Scientist: The target is a DUF1653 domain-containing protein from Pandoraea: MLSNVPVSSAESTPEIEAFRPGVYRHYKGNCYLALGIARADETDEPVVVYTRLYPREGLPMSTRLLRIWNEPVMTDDGPVARFTYIGHTTPAA

The starting antibody Fv, with heavy (H:) and light (L:) chains each numbered sequentially, is: VH: EVQLVQSGAEVKKPGESLKISCKGSGYTFTSYLMGWVRQMPGKGLEWMGDIRVDDSTKYYSEKFKVQVTISADKSISTAYLQWSSLKASDTAMYYCARVDPGKGAAMDYWGQGTLVTVSS VL: DIVMTQTPLSLSVTPGQPASISCRSSQSLKDRDGDKNLHWYLQKPGQSPQLLIYEISNRFEGVPDRFSGSGSGTDFTLKISRVEAEDVGVYYCMQNKQFPYTFGQGTKVEIK

Modelled complex:
Amino acid sequence: MLSNVPVSSAESTPEIEAFRPGVYRHYKGNCYLALGIARADETDEPVVVYTRLYPREGLPMSTRLLRIWNEPVMTDDGPVARFTYIGHTTPAA
Amino acid sequence: EVQLVQSGAEVKKPGESLKISCKGSGYTFTSYLMGWVRQMPGKGLEWMGDIRVDDSTKYYSEKFKVQVTISADKSISTAYLQWSSLKASDTAMYYCARVDPGKGAAMDYWGQGTLVTVSS
Amino acid sequence: DIVMTQTPLSLSVTPGQPASISCRSSQSLKDRDGDKNLHWYLQKPGQSPQLLIYEISNRFEGVPDRFSGSGSGTDFTLKISRVEAEDVGVYYCMQNKQFPYTFGQGTKVEIK
């Protein structure tokens, strides 16, 4: 019962609601665990919080604007997903 | 040790088909992509395309997409590049190279090359 | 397509002297992933290409520390602090920021 609460500047959108936490494969082959969506303090924009699942120097966790996370990669065959959800569980048979 | 061994040199006539191979060993074949690079006589390197071996996803340069087919057989750790109808302009050295996602998708190990000569 | 332009196209170096190769891209190689989309390869005479430097500045296994890479955005440099006879060949930069992936035209390094 929060229908009268003022709308915050970080409102839920179809993109936020469709987002699935879990394992994603980047189109170049590396895998990442997306933990969820956070609000960027400085801009009030939604960001994906994620960590790499492969060894590399430096901080393993990063943020990415949700709209950029969802932007396709343009190839000669048209758009492909930048990050493809693959989950931690095997697909149902 | 990582090795990529390509099939031997080919001499062909225009219009003939050809399938050349690249066998990987010394690593988990399905954990990497395989790239193909053309080098025309006396020229530089041209990226032709990659295949993600575990699911057969292919990324072609548009320049080559109609001309060649990239494939792999993971049961024998082998990638292929094939033409249905060769042209004289296909005369070149063709390299396979392992693409390592952990190195920014750089091509870290290369085959010895397959020279393809197409002449009438 | 991203055009990769190398300068010089040919370089004649006295043994033991430094060499520097410039690689310039027609667009920034920074992408939305924050990747370092620039790599260097060496093709020695009669041989396959070999990886020298990946992601701008990381030496590949077995590459001597006289090789170093630097740069960002559109401007990149490969340096050889002391050229040796085994360093002769053609050096290529390569971008994999966007399809199609492209190489520079190559820089031939010779000993004079």

Colleague: Every structure and outcome here comes from computation, and none from measurement.

Scientist: Could you help me understand how L:F99→T affects recognition of the target?

Colleague: Predicted recognition suffers. In CDR-L3, the phenylalanine rests against the target's Y27 and T75. Threonine probably cannot cover the same surface, though this design has no reliable pose to confirm that. The starting design remains the template, the best so far, on which the next swap is made.

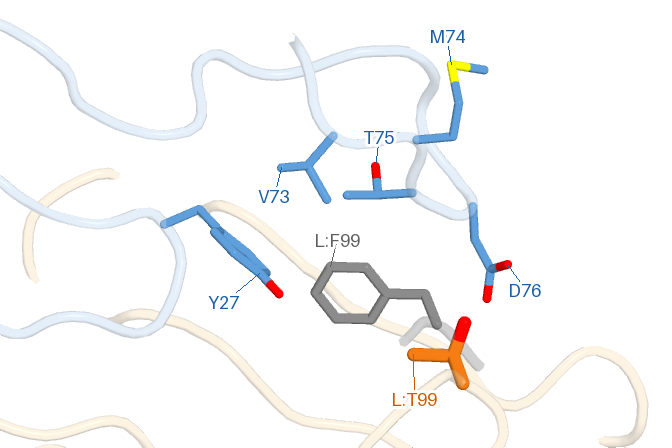
L:F99→T is shown near Y27, V73 and T75, with the old side chain gray, the new one orange and target residues blue. These views use one predicted model apiece and draw its polar contacts as dashes; the text counts only contacts that most of the models share.

Scientist: Does H:K58→I + H:G102→E compromise recognition?

Colleague: No, recognition is predicted to improve. In CDR-H3, H:G102 only grazes the target's N30, whereas glutamate has a side chain to lay against Y54. Neither residue at H:58, in CDR-H2, keeps a steady hold on the target. The added packing is a plausible cause, but the two swaps cannot be separated. Both enter the template.

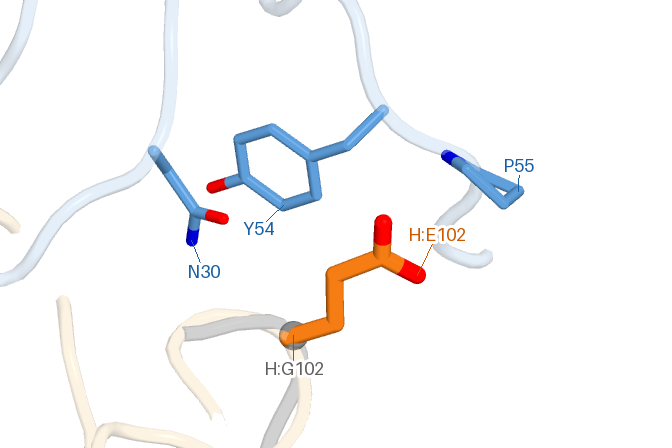
H:G102→E is shown with target N30, Y54 and P55.

Scientist: True or false: H:S31→D + H:R52→F would boost affinity.

Colleague: True, predicted affinity goes up. In CDR-H2, H:R52 hydrogen-bonds to the backbone of target Y27 but presses its positive charge against R25. Phenylalanine lies along R25, Y27 and G29, presumably relieving that repulsion. In CDR-H1, H:D31 brushes target A92, where serine had no lasting contact. Elsewhere, H:D54 loses its salt bridge to R25, L:D35 gains one to K28, and H:K65 packs against D77. The swaps share the credit, and both carry forward.

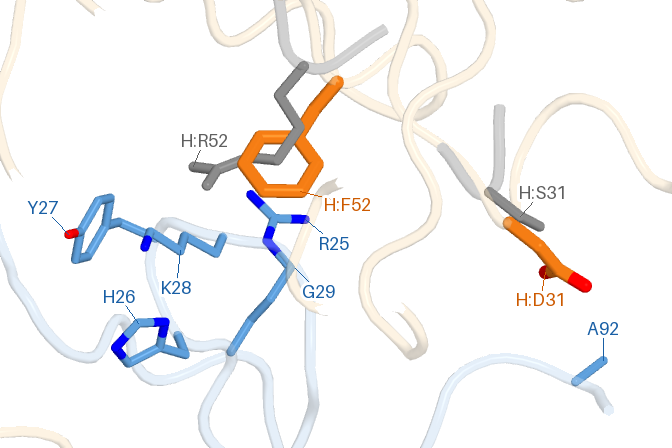
H:R52→F and H:S31→D are shown with target R25, Y27, G29 and A92.

Scientist: What does H:P101→T + L:K97→Q do to affinity?

Colleague: It lowers predicted affinity sharply. H:P101, in CDR-H3, fits against target K28, G29 and N30, with a backbone hydrogen bond to N30. L:K97, in CDR-L3, only skims Y27 and K28. The new design cannot be placed with confidence. Proline's rigid ring may hold its loop in a useful shape, but either swap could be responsible. The template stays.

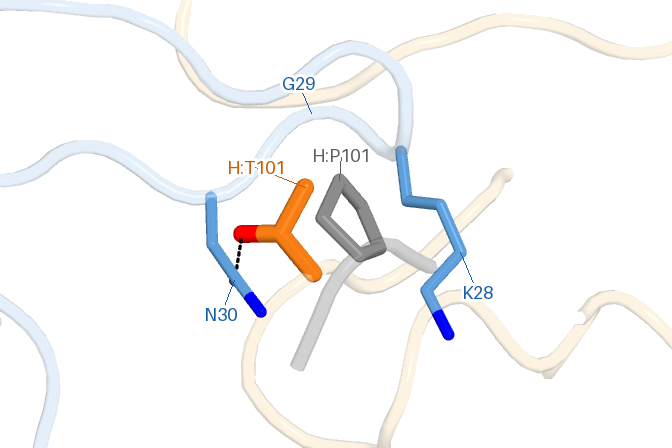
H:P101→T is shown beside target K28, G29 and N30.

Scientist: Judge the H:Y32→F design: does binding drop?

Colleague: No, modelled binding holds about steady. This CDR-H1 position makes no persistent target contact with either ring, so removing the hydroxyl appears to matter little. The template keeps its tyrosine.

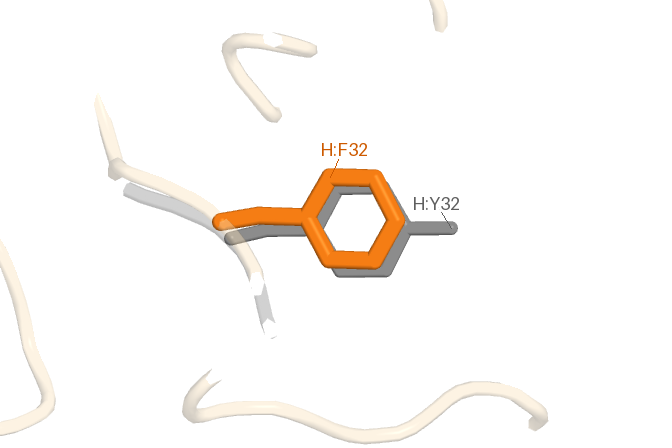
H:Y32→F is shown with no target residue near enough to draw.

Scientist: Is it correct that L:D35→Y + L:N96→D outperforms the template?

Colleague: No, it is predicted to underperform by a wide margin. In CDR-L1, L:D35 gives up its salt bridge to target K28, and tyrosine instead packs against H26 and K28 and hydrogen-bonds to N30. In CDR-L3, L:D96 keeps the backbone hydrogen bond to K28 and adds a salt bridge. Although H:Y59 gains a bond to Y27's backbone, H:F52 loses Y27 and G29, and H:A105 loses K28. Relocating the charge and adding a ring may disturb the fit around that lysine. Neither swap is kept.

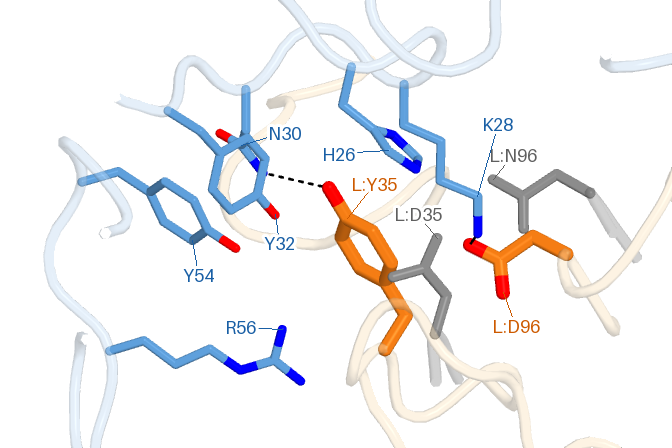
L:D35→Y and L:N96→D are shown with target H26, K28 and N30.

Scientist: Can you walk me through the effect of H:L33→F on recognition?

Colleague: Recognition improves in the prediction. The CDR-H1 leucine hardly reaches target K28 and G29, while phenylalanine settles against K28, whose long hydrocarbon stem can suit a flat ring. H:Y59 also gains packing with T75 and V80 and a hydrogen bond to Y27's backbone. These gains apparently outweigh H:F52 parting from Y27 and G29 and H:D55 losing a salt bridge to R25. This design becomes the template.

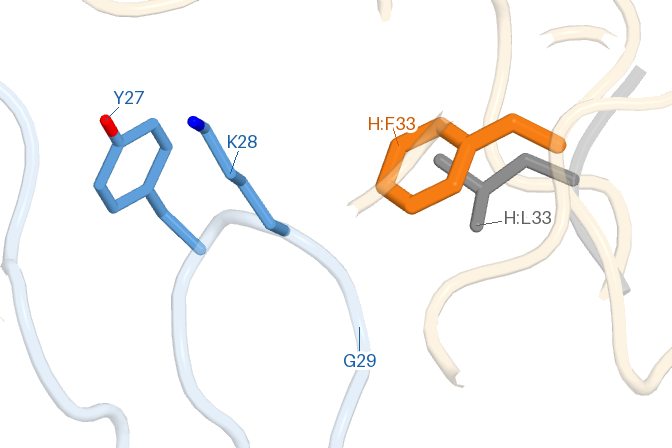
H:L33→F is shown beside target Y27, K28 and G29.

Scientist: Does H:F33→Y compromise recognition?

Colleague: Yes, predicted recognition is compromised. Tyrosine still meets target K28, and adds packing with G29 and a hydrogen bond to Y27's backbone, while H:Y59 loses T75. That loss, or the cost of stripping water from the hydroxyl, might offset the gains, but the contacts give no clear answer. H:F33 stays.

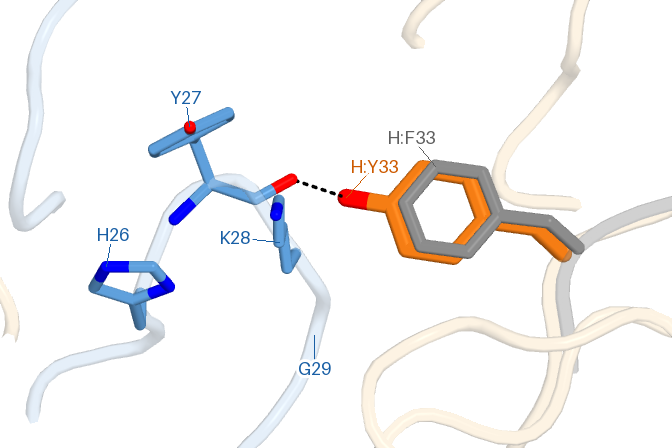
H:F33→Y is shown with target H26, Y27, K28 and G29.

Scientist: True or false: H:F52→W + H:P101→H would raise affinity.

Colleague: False; computed affinity goes down. Tryptophan leans on target R25 as phenylalanine does, finding no new partner. Histidine preserves proline's contacts with G29 and N30 but lets go of K28. H:Y59 also loses T75, while H:K65 gains packing with D77. Poorer enclosure of K28 could contribute, though neither swap is isolated. The template is unchanged.

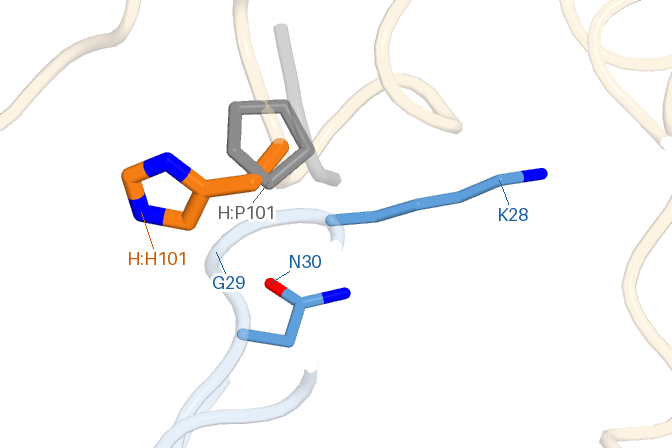
H:P101→H is shown near target K28, G29 and N30.

Scientist: What does H:F52→Y + L:E55→D do to affinity?

Colleague: It is expected to lower it. Tyrosine keeps the packing with target R25 and adds a hydrogen bond to it. In CDR-L2, however, the salt bridge from L:E55 to R56 disappears, probably because aspartate is one carbon shorter. H:Y59 gains packing with Y27, and L:R32 loses it with R82. The broken bridge is a likely contributor, and neither swap is adopted.

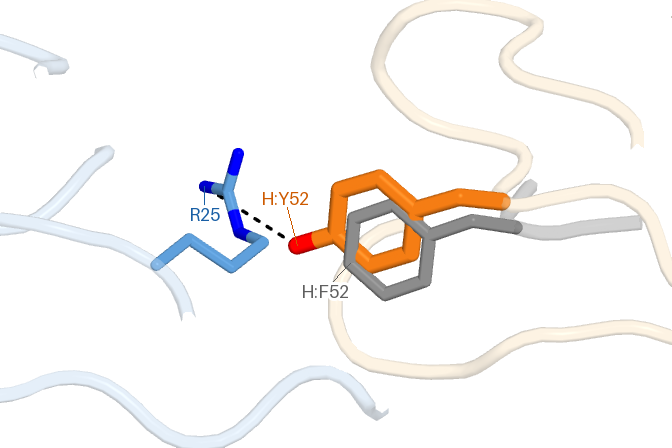
H:F52→Y is shown beside target R25.

Scientist: Judge H:F52→G: does binding drop?

Colleague: Yes, predicted binding drops steeply. Glycine has no side chain to replace the ring against target R25. H:D54 and H:D55 both form salt bridges to that arginine, yet these apparently cannot make up for the lost packing. L:R32 also comes near the like charge of target R67. The template retains H:F52.

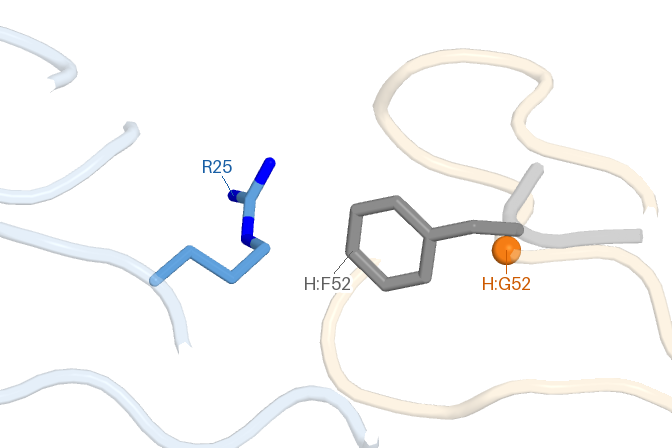
H:F52→G is shown with target R25.

Scientist: Is it fair to say that H:P101→S + H:E102→F outperforms the template?

Colleague: No, it underperforms in the prediction. Serine retains the contacts with target G29 and N30 and adds a hydrogen bond to N30, but loses K28. Phenylalanine extends the neighbouring position's packing from Y54 to P55, and H:K65 settles against D77. Proline's shape may be worth more than these additions, although removing the glutamate could also matter. Both swaps are set aside.

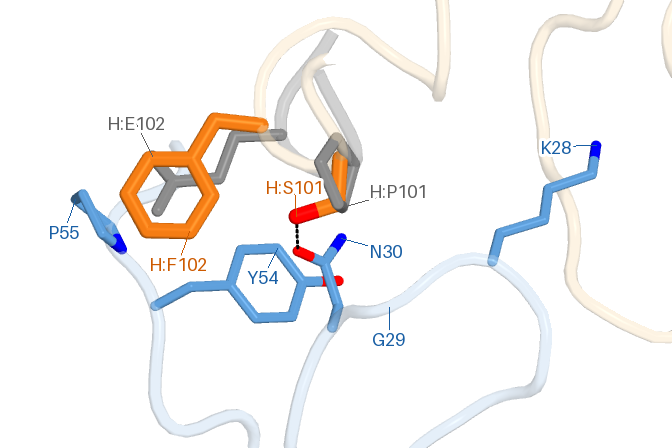
H:P101→S and H:E102→F are shown with target K28, N30, Y54 and P55.

Scientist: I wonder how H:E102→M + L:E55→Y affects recognition.

Colleague: Modelled recognition suffers badly. Methionine touches target P55 as well as Y54. Tyrosine lies against R56 but cannot supply the salt bridge that L:E55 makes, and H:Y59 loses V80. Both designs that replace L:E55 fall behind, which suggests that R56 needs an acid within reach, though each carries a second swap. The template stands.

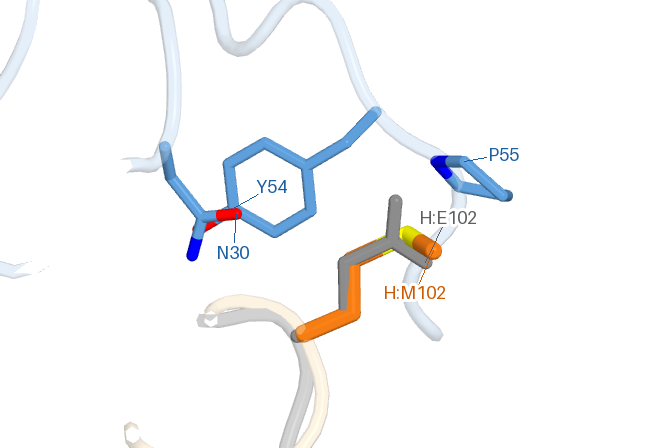
H:E102→M is shown near target N30, Y54 and P55.

Scientist: Does L:D33→E compromise recognition?

Colleague: Yes, severely, according to the prediction. This CDR-L1 aspartate packs against and hydrogen-bonds to target H26, and forms salt bridges with R64 and R82. Glutamate keeps all of that and adds packing with R64, but neighbouring L:R32 loses its packing with E71 and R82. The extra length may nudge the loop out of place, though the contacts hardly explain so large a fall. L:D33 stays.

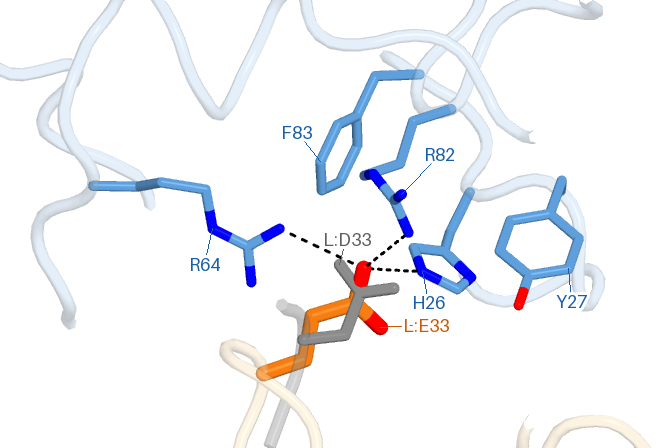
L:D33→E is shown among target H26, R64 and R82.

Scientist: True or false: L:R32→Q + L:N96→G would boost affinity.

Colleague: False; expected affinity falls a long way. In CDR-L1, L:R32 lies against target I68, E71 and R82 and forms a salt bridge with E71, while L:N96 makes a backbone hydrogen bond to K28. Glutamine removes the charge and glycine may loosen CDR-L3, but without a dependable pose these remain inferences. Neither swap carries forward.

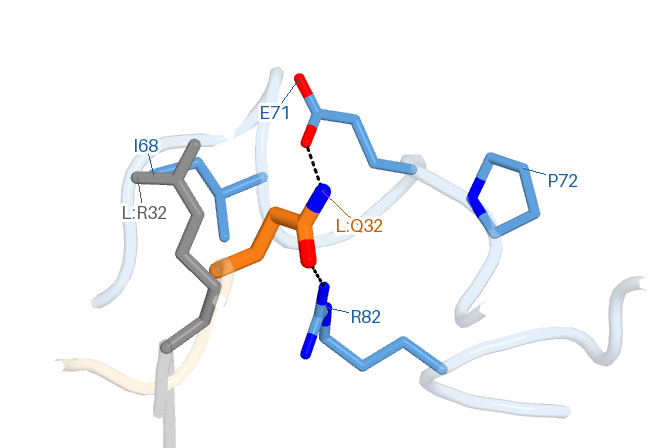
L:R32→Q is shown with target I68, E71 and R82.

Scientist: What does L:D33→L do to affinity?

Colleague: It greatly lowers computed affinity. Leucine is branched like aspartate, but its side chain can neither hydrogen-bond to target H26 nor balance R64 and R82. Its placement is uncertain. Taken with the glutamate design, this suggests that the site needs both a negative charge and a short reach. The template keeps aspartate.

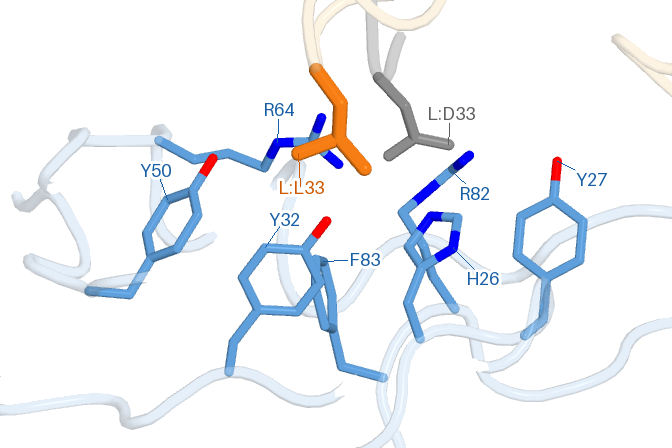
L:D33→L is shown near target H26, Y50, R64 and R82.

Scientist: Judge L:D35→Y on its own: does binding drop?

Colleague: Yes, it is predicted to drop. The salt bridge to target K28 gives way to packing with H26 and K28 and hydrogen bonds to target N30 and Y32. L:R32 gains a backbone hydrogen bond to R64 but loses R82, L:N96 adds a hydrogen bond to K28, and H:Y59 loses its bond to Y27. Pairing the lysine's charge seems more valuable than the ring's new contacts, and L:D35 remains.

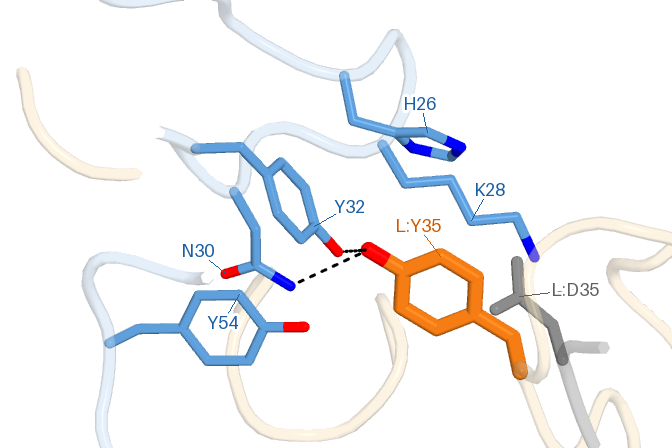
L:D35→Y is shown with target H26, K28, N30 and Y32.

Scientist: Which design comes out best overall?

Colleague: The one carrying H:S31→D + H:L33→F + H:R52→F + H:K58→I + H:G102→E, with the light chain unchanged. It is predicted to be far better than the start, with moderate confidence in its interface. Its sequence is: VH: EVQLVQSGAEVKKPGESLKISCKGSGYTFTDYFMGWVRQMPGKGLEWMGDIFVDDSTIYYSEKFKVQVTISADKSISTAYLQWSSLKASDTAMYYCARVDPEKGAAMDYWGQGTLVTVSS VL: DIVMTQTPLSLSVTPGQPASISCRSSQSLKDRDGDKNLHWYLQKPGQSPQLLIYEISNRFEGVPDRFSGSGSGTDFTLKISRVEAEDVGVYYCMQNKQFPYTFGQGTKVEIK

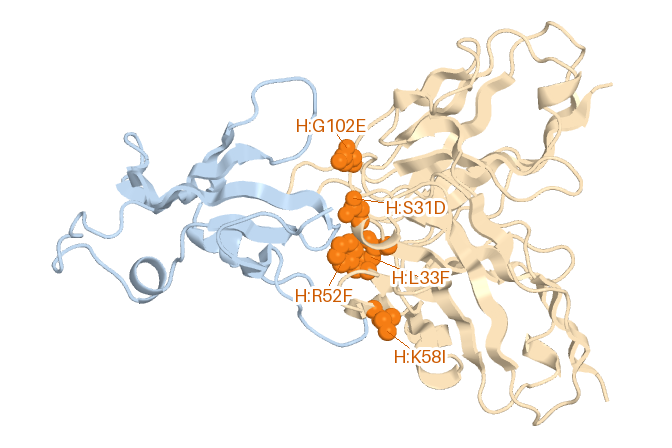
The whole final complex is shown with the target pale blue, the binder pale orange and side chains that differ from the start as orange spheres.

Scientist: So what does this target want from a binder?

Colleague: The predictions favor close packing along the target's R25 to N30 stretch: an uncharged ring, H:F52, against R25, with H:F33, H:P101 and H:A105 around K28. That lysine also takes a salt bridge from L:D35 and hydrogen bonds from L:N37 and L:N96. Aromatic L:F99 and H:Y59 cover the patch formed by Y27, V73, T75 and V80, while H:E102 rests on Y54.

They also favor opposite charges at a suitable reach, most clearly the short L:D33 by R64 and R82. L:E55 facing R56 and L:R32 facing E71 fit the same pattern, although their support, like that for H:P101, comes only from paired swaps.

The predictions argue against shrinking H:F52 or L:F99, adding a hydroxyl to H:F33, lengthening or neutralising L:D33, and trading L:D35 for tyrosine. Extra hydrogen bonds alone are a poor guide here, since several designs gain them and still fall behind.